# Substitutions in a nanobody directed at Smar_0527

The starting design was a 114-residue nanobody (VHH) modelled against the UPF0235 protein Smar_0527 from Thermoprotei. All structures and binding effects here were computed rather than measured, and may be mistaken.

Target sequence: MSENNEVINKILKILQESKDGVIIPIYVKPNSDRDALVLEGDELVFYTTEIPEKGRANAALIRFLSKKVGLPHSKIDIIYGARTRSKKILVRDIDTEKLAEKLTEIISSQ

Starting nanobody: DVQLQESGGGLVQAGGSLRLSCAASGSISSLLVLGWWRQAPGKEREFVARILLGELEDLADSVKGRFTISIDSAENTLALQMNRLKPEDTAVYYCFAYRGRRYWGQGTQVTVSS

Structure prediction before any mutation:
Amino acid sequence: MSENNEVINKILKILQESKDGVIIPIYVKPNSDRDALVLEGDELVFYTTEIPEKGRANAALIRFLSKKVGLPHSKIDIIYGARTRSKKILVRDIDTEKLAEKLTEIISSQ
Amino acid sequence: DVQLQESGGGLVQAGGSLRLSCAASGSISSLLVLGWWRQAPGKEREFVARILLGELEDLADSVKGRFTISIDSAENTLALQMNRLKPEDTAVYYCFAYRGRRYWGQGTQVTVSS
């Protein structure tokens, strides 16, 4: 079994389907030495160099996902946890499996 | 470019067993996801079981220990063995495959009577 198969399966278990799109539960760690998406155990963690003030970490997260997944900002919203580190991100107009593939590519390429 | 055809559904009493089959066009081992979803009347479609690239099996908590998923490479079929069936397992069962996009079968009815 390849490492990518293990990663994509964990991501598929993490992602939540809804009628409005796909929900990514994600934990944000600001004040880091890089912007990166990491799978730690069974949890997606976004590291960012941004400070945790004035929505900067939120903006970094949206920008990162938009660029890496290839969707405009208008398709990506924080629907829970805007002021906390544990967040839920709604991504529209993408299949769960396609998003899982994109996230796996991001994790594997860092 | 993937065609899926389910078979094996039917009426069974609670505690009974059924085996579903899904015949697929093209190589089944090249599919990213191959599995079973189900939809009960008045409910959203829900995940039952899947195999990733023919290797990693994943089952919903509600069916663990009762259902088994498997691939028969010689027959190019996906199977779902359903044991100790309960009335709440009553649903239309859909074979599902993903390779760049989602592919669904037409569904097979499973009805579990008390």

Residues are numbered sequentially along each chain, and target residues are marked as such. The nanobody straddled two helices. CDR2 lay along the first, with L53 against target N5, L52 and L56 against target N9, and D58 paired with target K13. In CDR3, F96, Y98 and R102 met target D95, E97 and E101, with R102 also reaching target E17. L32 in CDR1 spanned target I8 and E101. Each variant was built on the best design so far, the incumbent, and compared with it.

## R50H/L52E/L56P/R102F

R50 grazed target L12 and K13, L52 and L56 rested on target N9, and R102 formed salt bridges with target E17 and E97. Carrying these substitutions, the binder was predicted to interact far more weakly than the incumbent. It could not be placed reliably. Losing the salt bridges was a plausible cause, although no substitution was isolated.

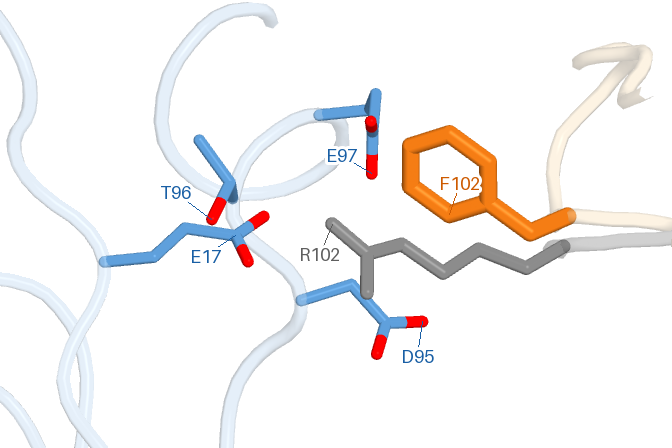
R102F on the incumbent's pose near target E17, D95 and E97, with the old side chain gray, the new one orange and target residues blue. The close-ups each come from a single predicted structure, whose polar contacts are dashed; only those that persist from model to model count as bonds in the text.

## D58Q

In CDR2, D58 formed a salt bridge with target K13. The D58Q variant was predicted to bind less avidly than the incumbent. Glutamine still touched the lysine but could not pair with its charge, which probably explained the decline. Target E17 also exchanged R102 for R50 as its salt-bridge partner.

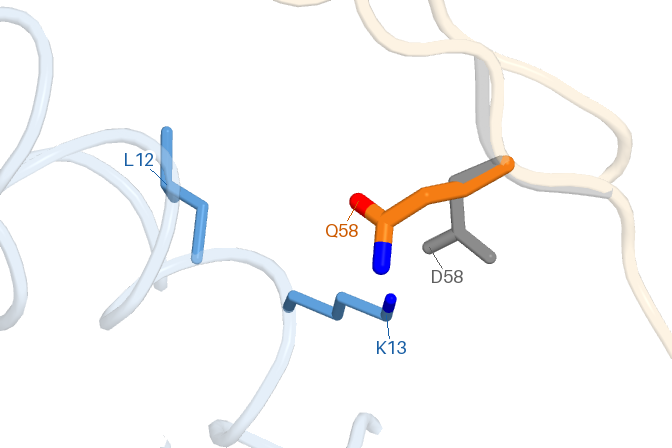
D58Q beside target L12 and K13, with the old binder superposed on the new pose.

## L56H

L56 lay against target N9. Histidine here appeared binding-neutral in the prediction and was not retained. It hydrogen-bonded to target K13 instead, apparently trading one contact for another of similar value.

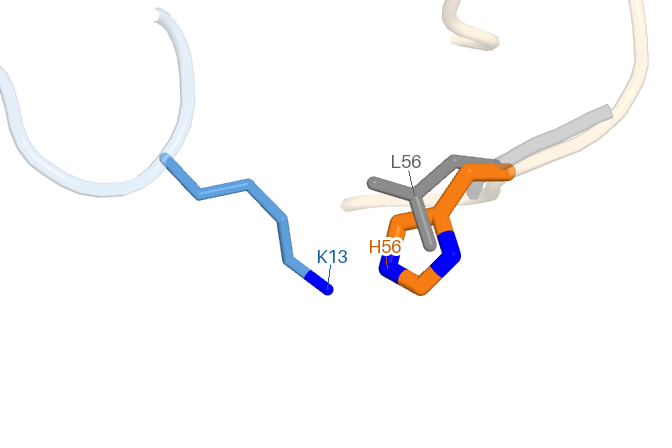
L56H beside target K13, with the old binder superposed on the new pose.

## R102Y

R102 paired with target E17 and E97 and rested against target D95. With tyrosine in its place, the modelled interaction was far weaker than the incumbent's. No dependable pose emerged. This single change suggested that the acidic cluster needed a positive charge, which a neutral ring could not supply.

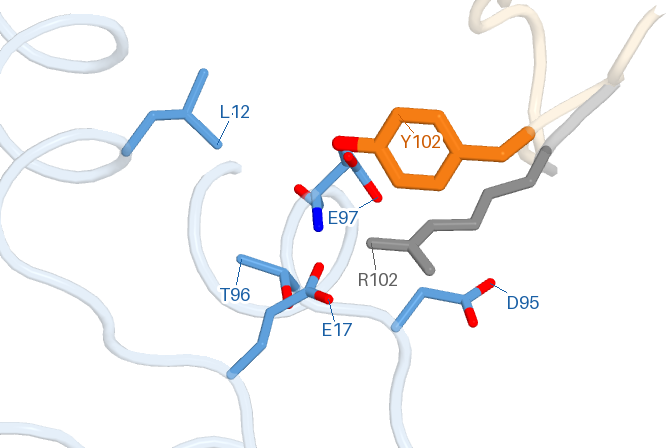
R102Y on the incumbent's pose near target E17, D95 and E97.

## L56Y

Tyrosine next replaced L56, the leucine on target N9. This variant was expected to bind more avidly and became the incumbent. Y56 covered target N5, E6 and N9, while framework W37 gained contact with target E17. The larger ring probably buried more of the helix face than leucine or histidine had.

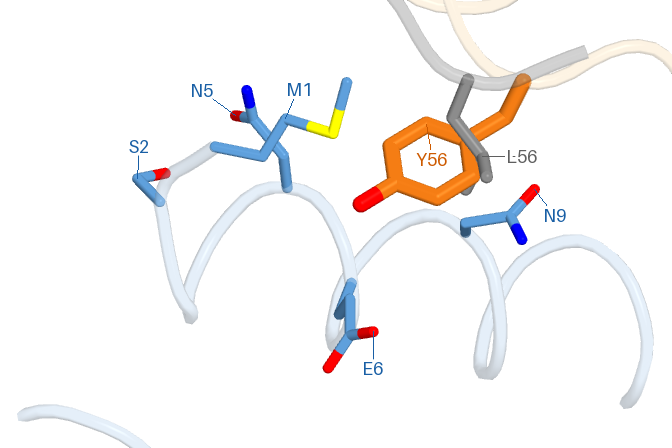
L56Y against target N5, E6 and N9.

## L34M

L34 in CDR1 had no persistent contact with the target. Methionine seemed to leave predicted binding unchanged, and leucine was kept. M34 likewise stayed out of the interface, consistent with a conservative exchange away from the binding surface.

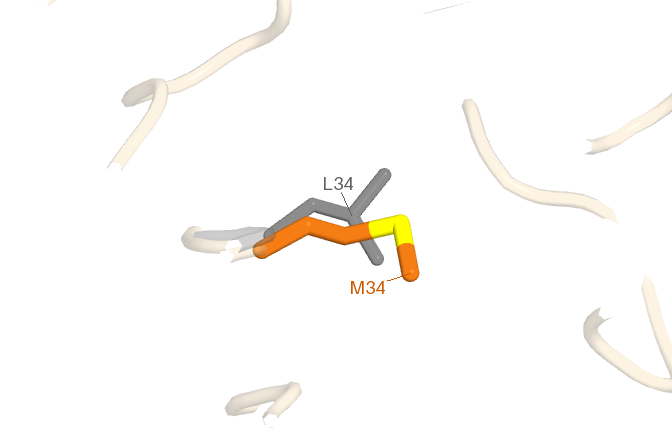
L34M, with no target residue close enough to be drawn.

## R101E

R101 in CDR3 only brushed target D95. Carrying R101E, the binder formed a weaker computed interaction than the incumbent. The glutamate found no lasting partner, and W37 left target E17. Reversing a charge beside an acidic patch may have introduced repulsion.

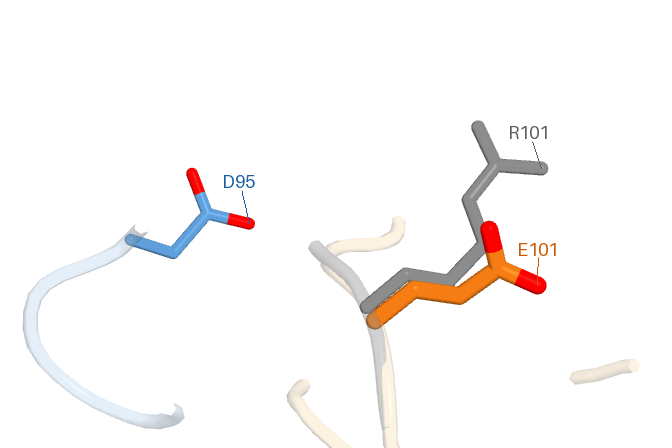
R101E near target D95.

## V33A/G54D/R101E

V33 lightly touched target L12 and E97, G54 had no stable contact, and R101 skirted target D95. The combined variant was predicted to bind more avidly and became the incumbent.

The pose shifted. A33 settled against target E97, while D54 hydrogen-bonded to target N9 and formed a salt bridge with target K13. Y56 also met that lysine, framework F47 reached target E17, and L52 and L53 lost contacts on the first helix. Since R101E alone had been unfavorable and still made no steady contact, the gain probably came from the smaller residue at 33, the new charge pair, or both.

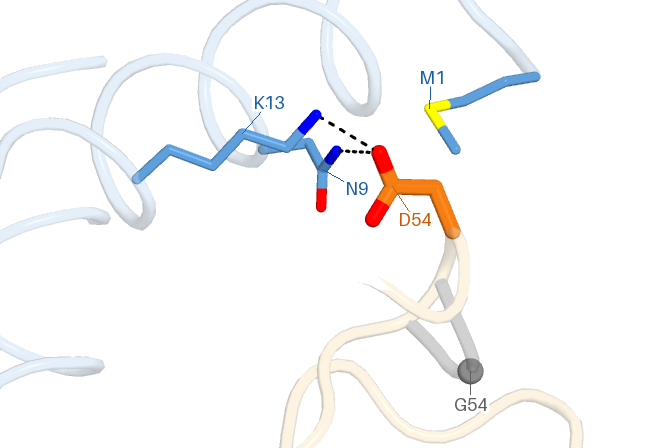
G54D near target N9 and K13, with the old binder superposed on the new pose.

## D58Q in the shifted pose

D58 now had no regular partner on the target. Glutamine appeared to help predicted binding and was carried forward. Q58 hydrogen-bonded to the backbone of target L12, while R50 gave up its backbone bonds to target L12 and L15 and paired with target E97. The reversal of the earlier result probably reflected context: with D54 serving target K13, position 58 no longer needed a charge and could use an amide to donate a hydrogen bond.

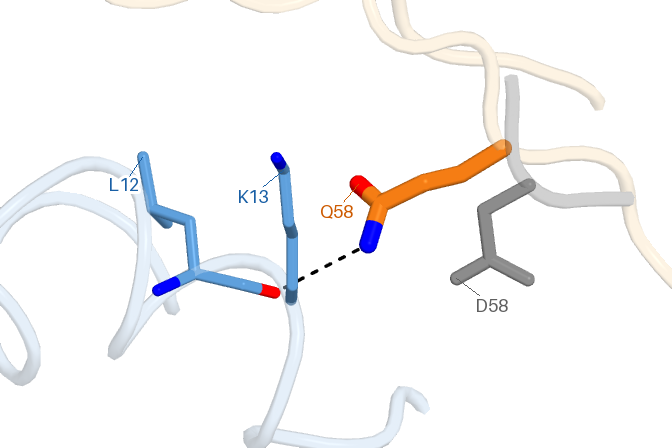
D58Q beside target L12 and K13.

## L31F

L31 in CDR1 lay outside the interface. With phenylalanine there, the modelled interaction matched the incumbent's, and the substitution was not kept. The ring did not engage the target. A33, W37 and D54 each lost some packing, without evident cost.

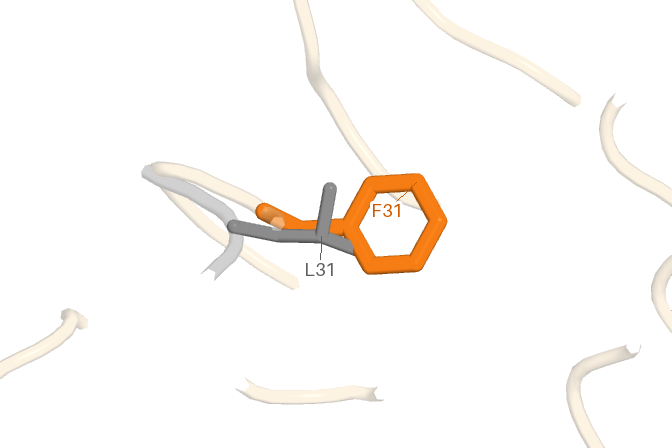
L31F, with no target residue within drawing range.

## L32K/A33R/F96Y/R102H

L32 rested on target I8, A33 and F96 on target E97, and R102 paired with target D95 and E97. This variant was expected to bind far less avidly than the incumbent. Its position on the target was unresolved. Losing R102 might have sufficed, although long, charged side chains at 32 and 33 could also have crowded a partly hydrophobic surface.

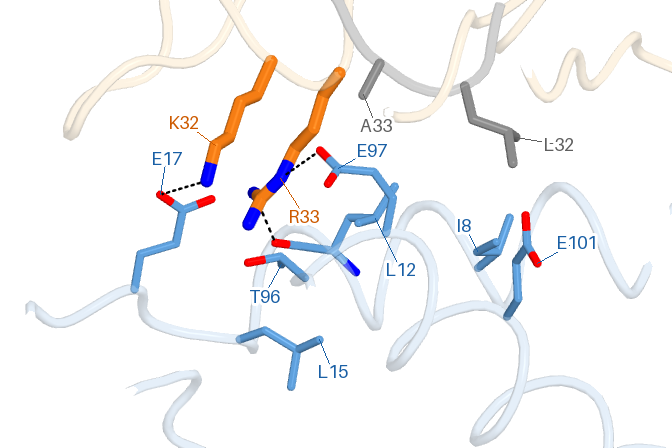
L32K and A33R near target I8, L12, E97 and E101.

## D54P

D54 hydrogen-bonded to target N9 and paired with target K13. Proline appeared to hurt predicted binding severely. P54 made no sustained contact, L52 lost its packing against target N9 and K13, and A33 left target E97. Besides removing the carboxylate, proline's restricted backbone may have distorted CDR2.

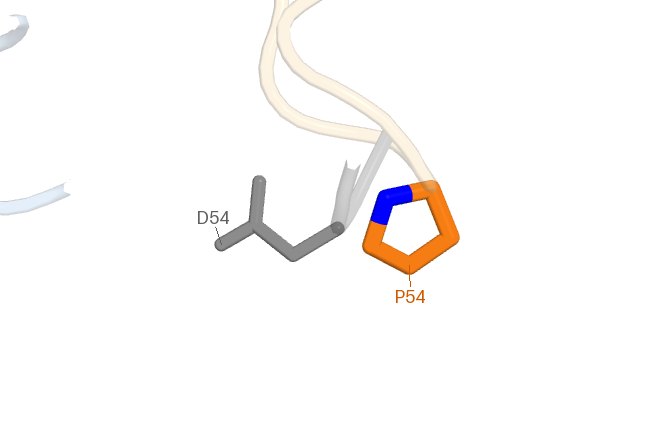
D54P, with the old binder superposed on the new pose and no target residue close enough to be drawn.

## L32I/L52T/Y98H

L32 contacted target I8, and L52 covered target N9, L12 and K13. Y98 lay along target E97, K98 and E101, hydrogen-bonding to the last. Carrying the three substitutions, the binder was predicted to interact far more weakly than the incumbent.

I32 added contacts with target E97 and E101, but T52 retained only target N9, and H98 kept the hydrogen bond to target E101 without packing against it. Reduced coverage by the smaller residues at 52 and 98 was a possible cause, though the effects were not separated.

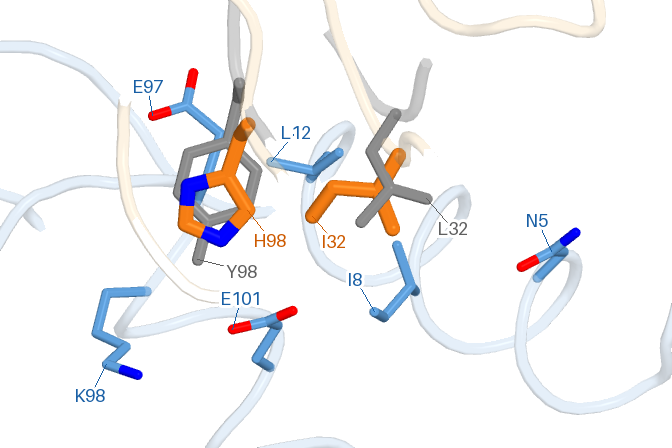
L32I and Y98H near target I8, E97, K98 and E101.

## L53N/E55G/E57T/F96Y

L53 touched target M1 and N5, E55 and E57 had no lasting contacts, and F96 lay against target E97. The variant was expected to bind more avidly and became the incumbent.

N53 hydrogen-bonded to target N5 and N9, although D54 lost its own bond to the latter. Y96 preserved the ring contact with target E97 and added a hydrogen bond, while G55 and T57 remained unengaged. Better matching of polar groups may have helped, as may removing two negative charges, but no single substitution could be credited.

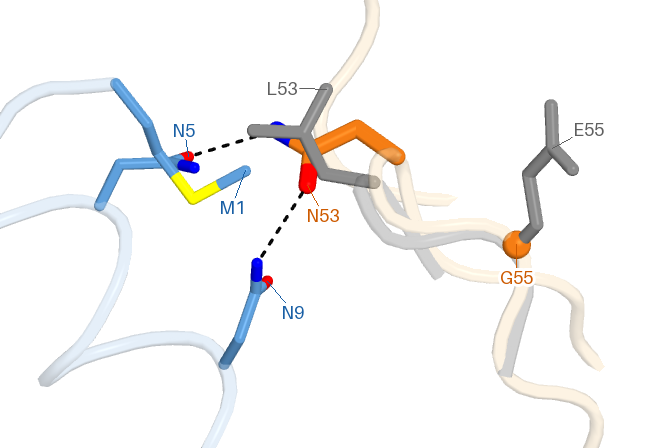
L53N and E55G near target M1, N5 and N9.

## Y56R/Y96I/G100P/R102Q

Y56 rested on target K13, Y96 bonded to target E97, and the G100 backbone bonded to target K98. R102 paired with target E17, D95 and E97. Together, the substitutions seemed highly damaging to predicted binding. No credible pose was obtained, as with every earlier replacement of R102. Proline might also have disturbed the CDR3 backbone, and R56 could have repelled target K13.

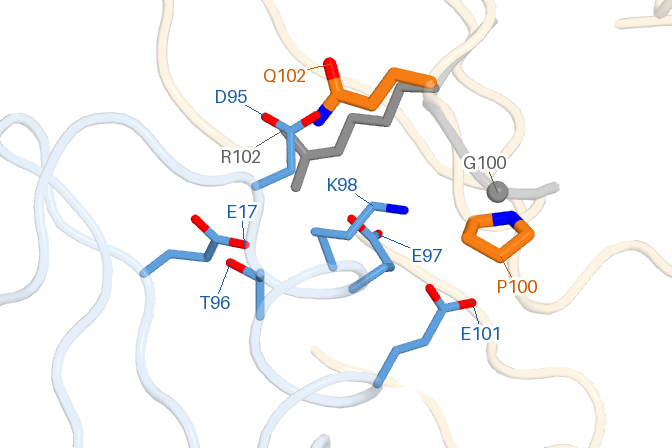
G100P and R102Q on the incumbent's pose near target E17, D95, E97 and K98.

## D54N/Y56G/Y96F

D54 and Y56 both engaged target K13, and Y96 hydrogen-bonded to target E97. With these substitutions, the computed interaction was weaker than the incumbent's. N54 touched target N9 but lacked the salt bridge, G56 scarcely reached target K13, and F96 kept its packing without the hydrogen bond. Any of these losses could have contributed.

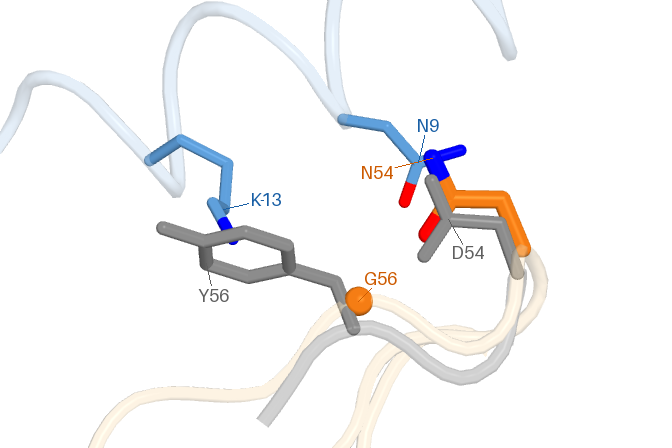
D54N and Y56G near target N9 and K13.

## D54L/G55S/Y56V

D54 paired with target K13 and Y56 lay against it, while G55 was unengaged. This variant was predicted to bind far less avidly than the incumbent. L54 found no stable partner, S55 grazed target N9, and V56 still touched target K13. L52 lost that lysine, and N53 lost its bond to target N5. Removing the charge pair, perhaps compounded by loss of the ring, was a reasonable explanation.

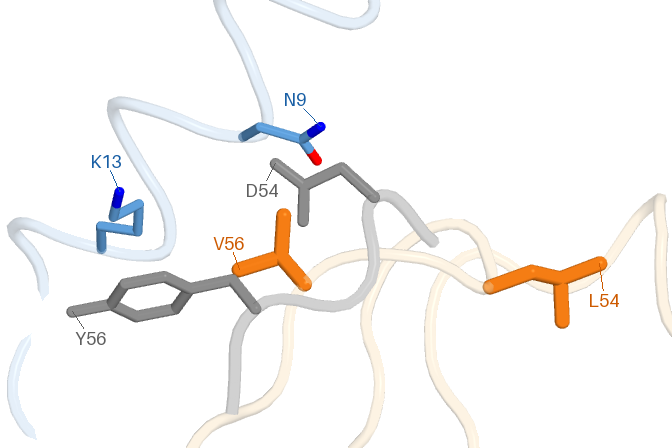
D54L and Y56V near target N9 and K13.

## The resulting design

The best design carried V33A/L53N/G54D/E55G/L56Y/E57T/D58Q/F96Y/R101E. It was predicted to bind far better than the start, with a confidently modelled interface.

Final nanobody: DVQLQESGGGLVQAGGSLRLSCAASGSISSLLALGWWRQAPGKEREFVARILNDGYTQLADSVKGRFTISIDSAENTLALQMNRLKPEDTAVYYCYAYRGERYWGQGTQVTVSS

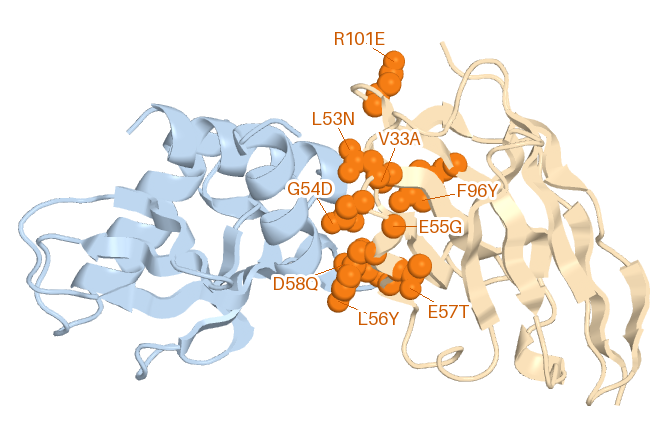
The final complex, with the target pale blue, the binder pale orange and side chains that differ from the start as orange spheres.

## What the target favored

The predictions favored positive charge opposite target E17, D95 and E97, supplied by R102 and supported by R50. They also favored an acidic partner for target K13, first D58 and then D54. Once that partner had moved, glutamine at 58 suited the backbone of target L12. Tyrosine was the preferred residue tried at 56.

The best model also placed L32 and L52 over hydrophobic target I8 and L12, a small A33 against target E97, and W37 and F47 beside target E17. N53 bonded to target N5 and N9, Y96 and Y98 to target E97 and E101, and the G100 backbone to target K98. These preferences were less certain, since none was tested alone.

The predictions argued most clearly against replacing R102, putting proline at 54, or leaving target K13 without an acidic partner. Hydrophobic exchanges at 31 and 34, outside the interface, offered no predicted gain.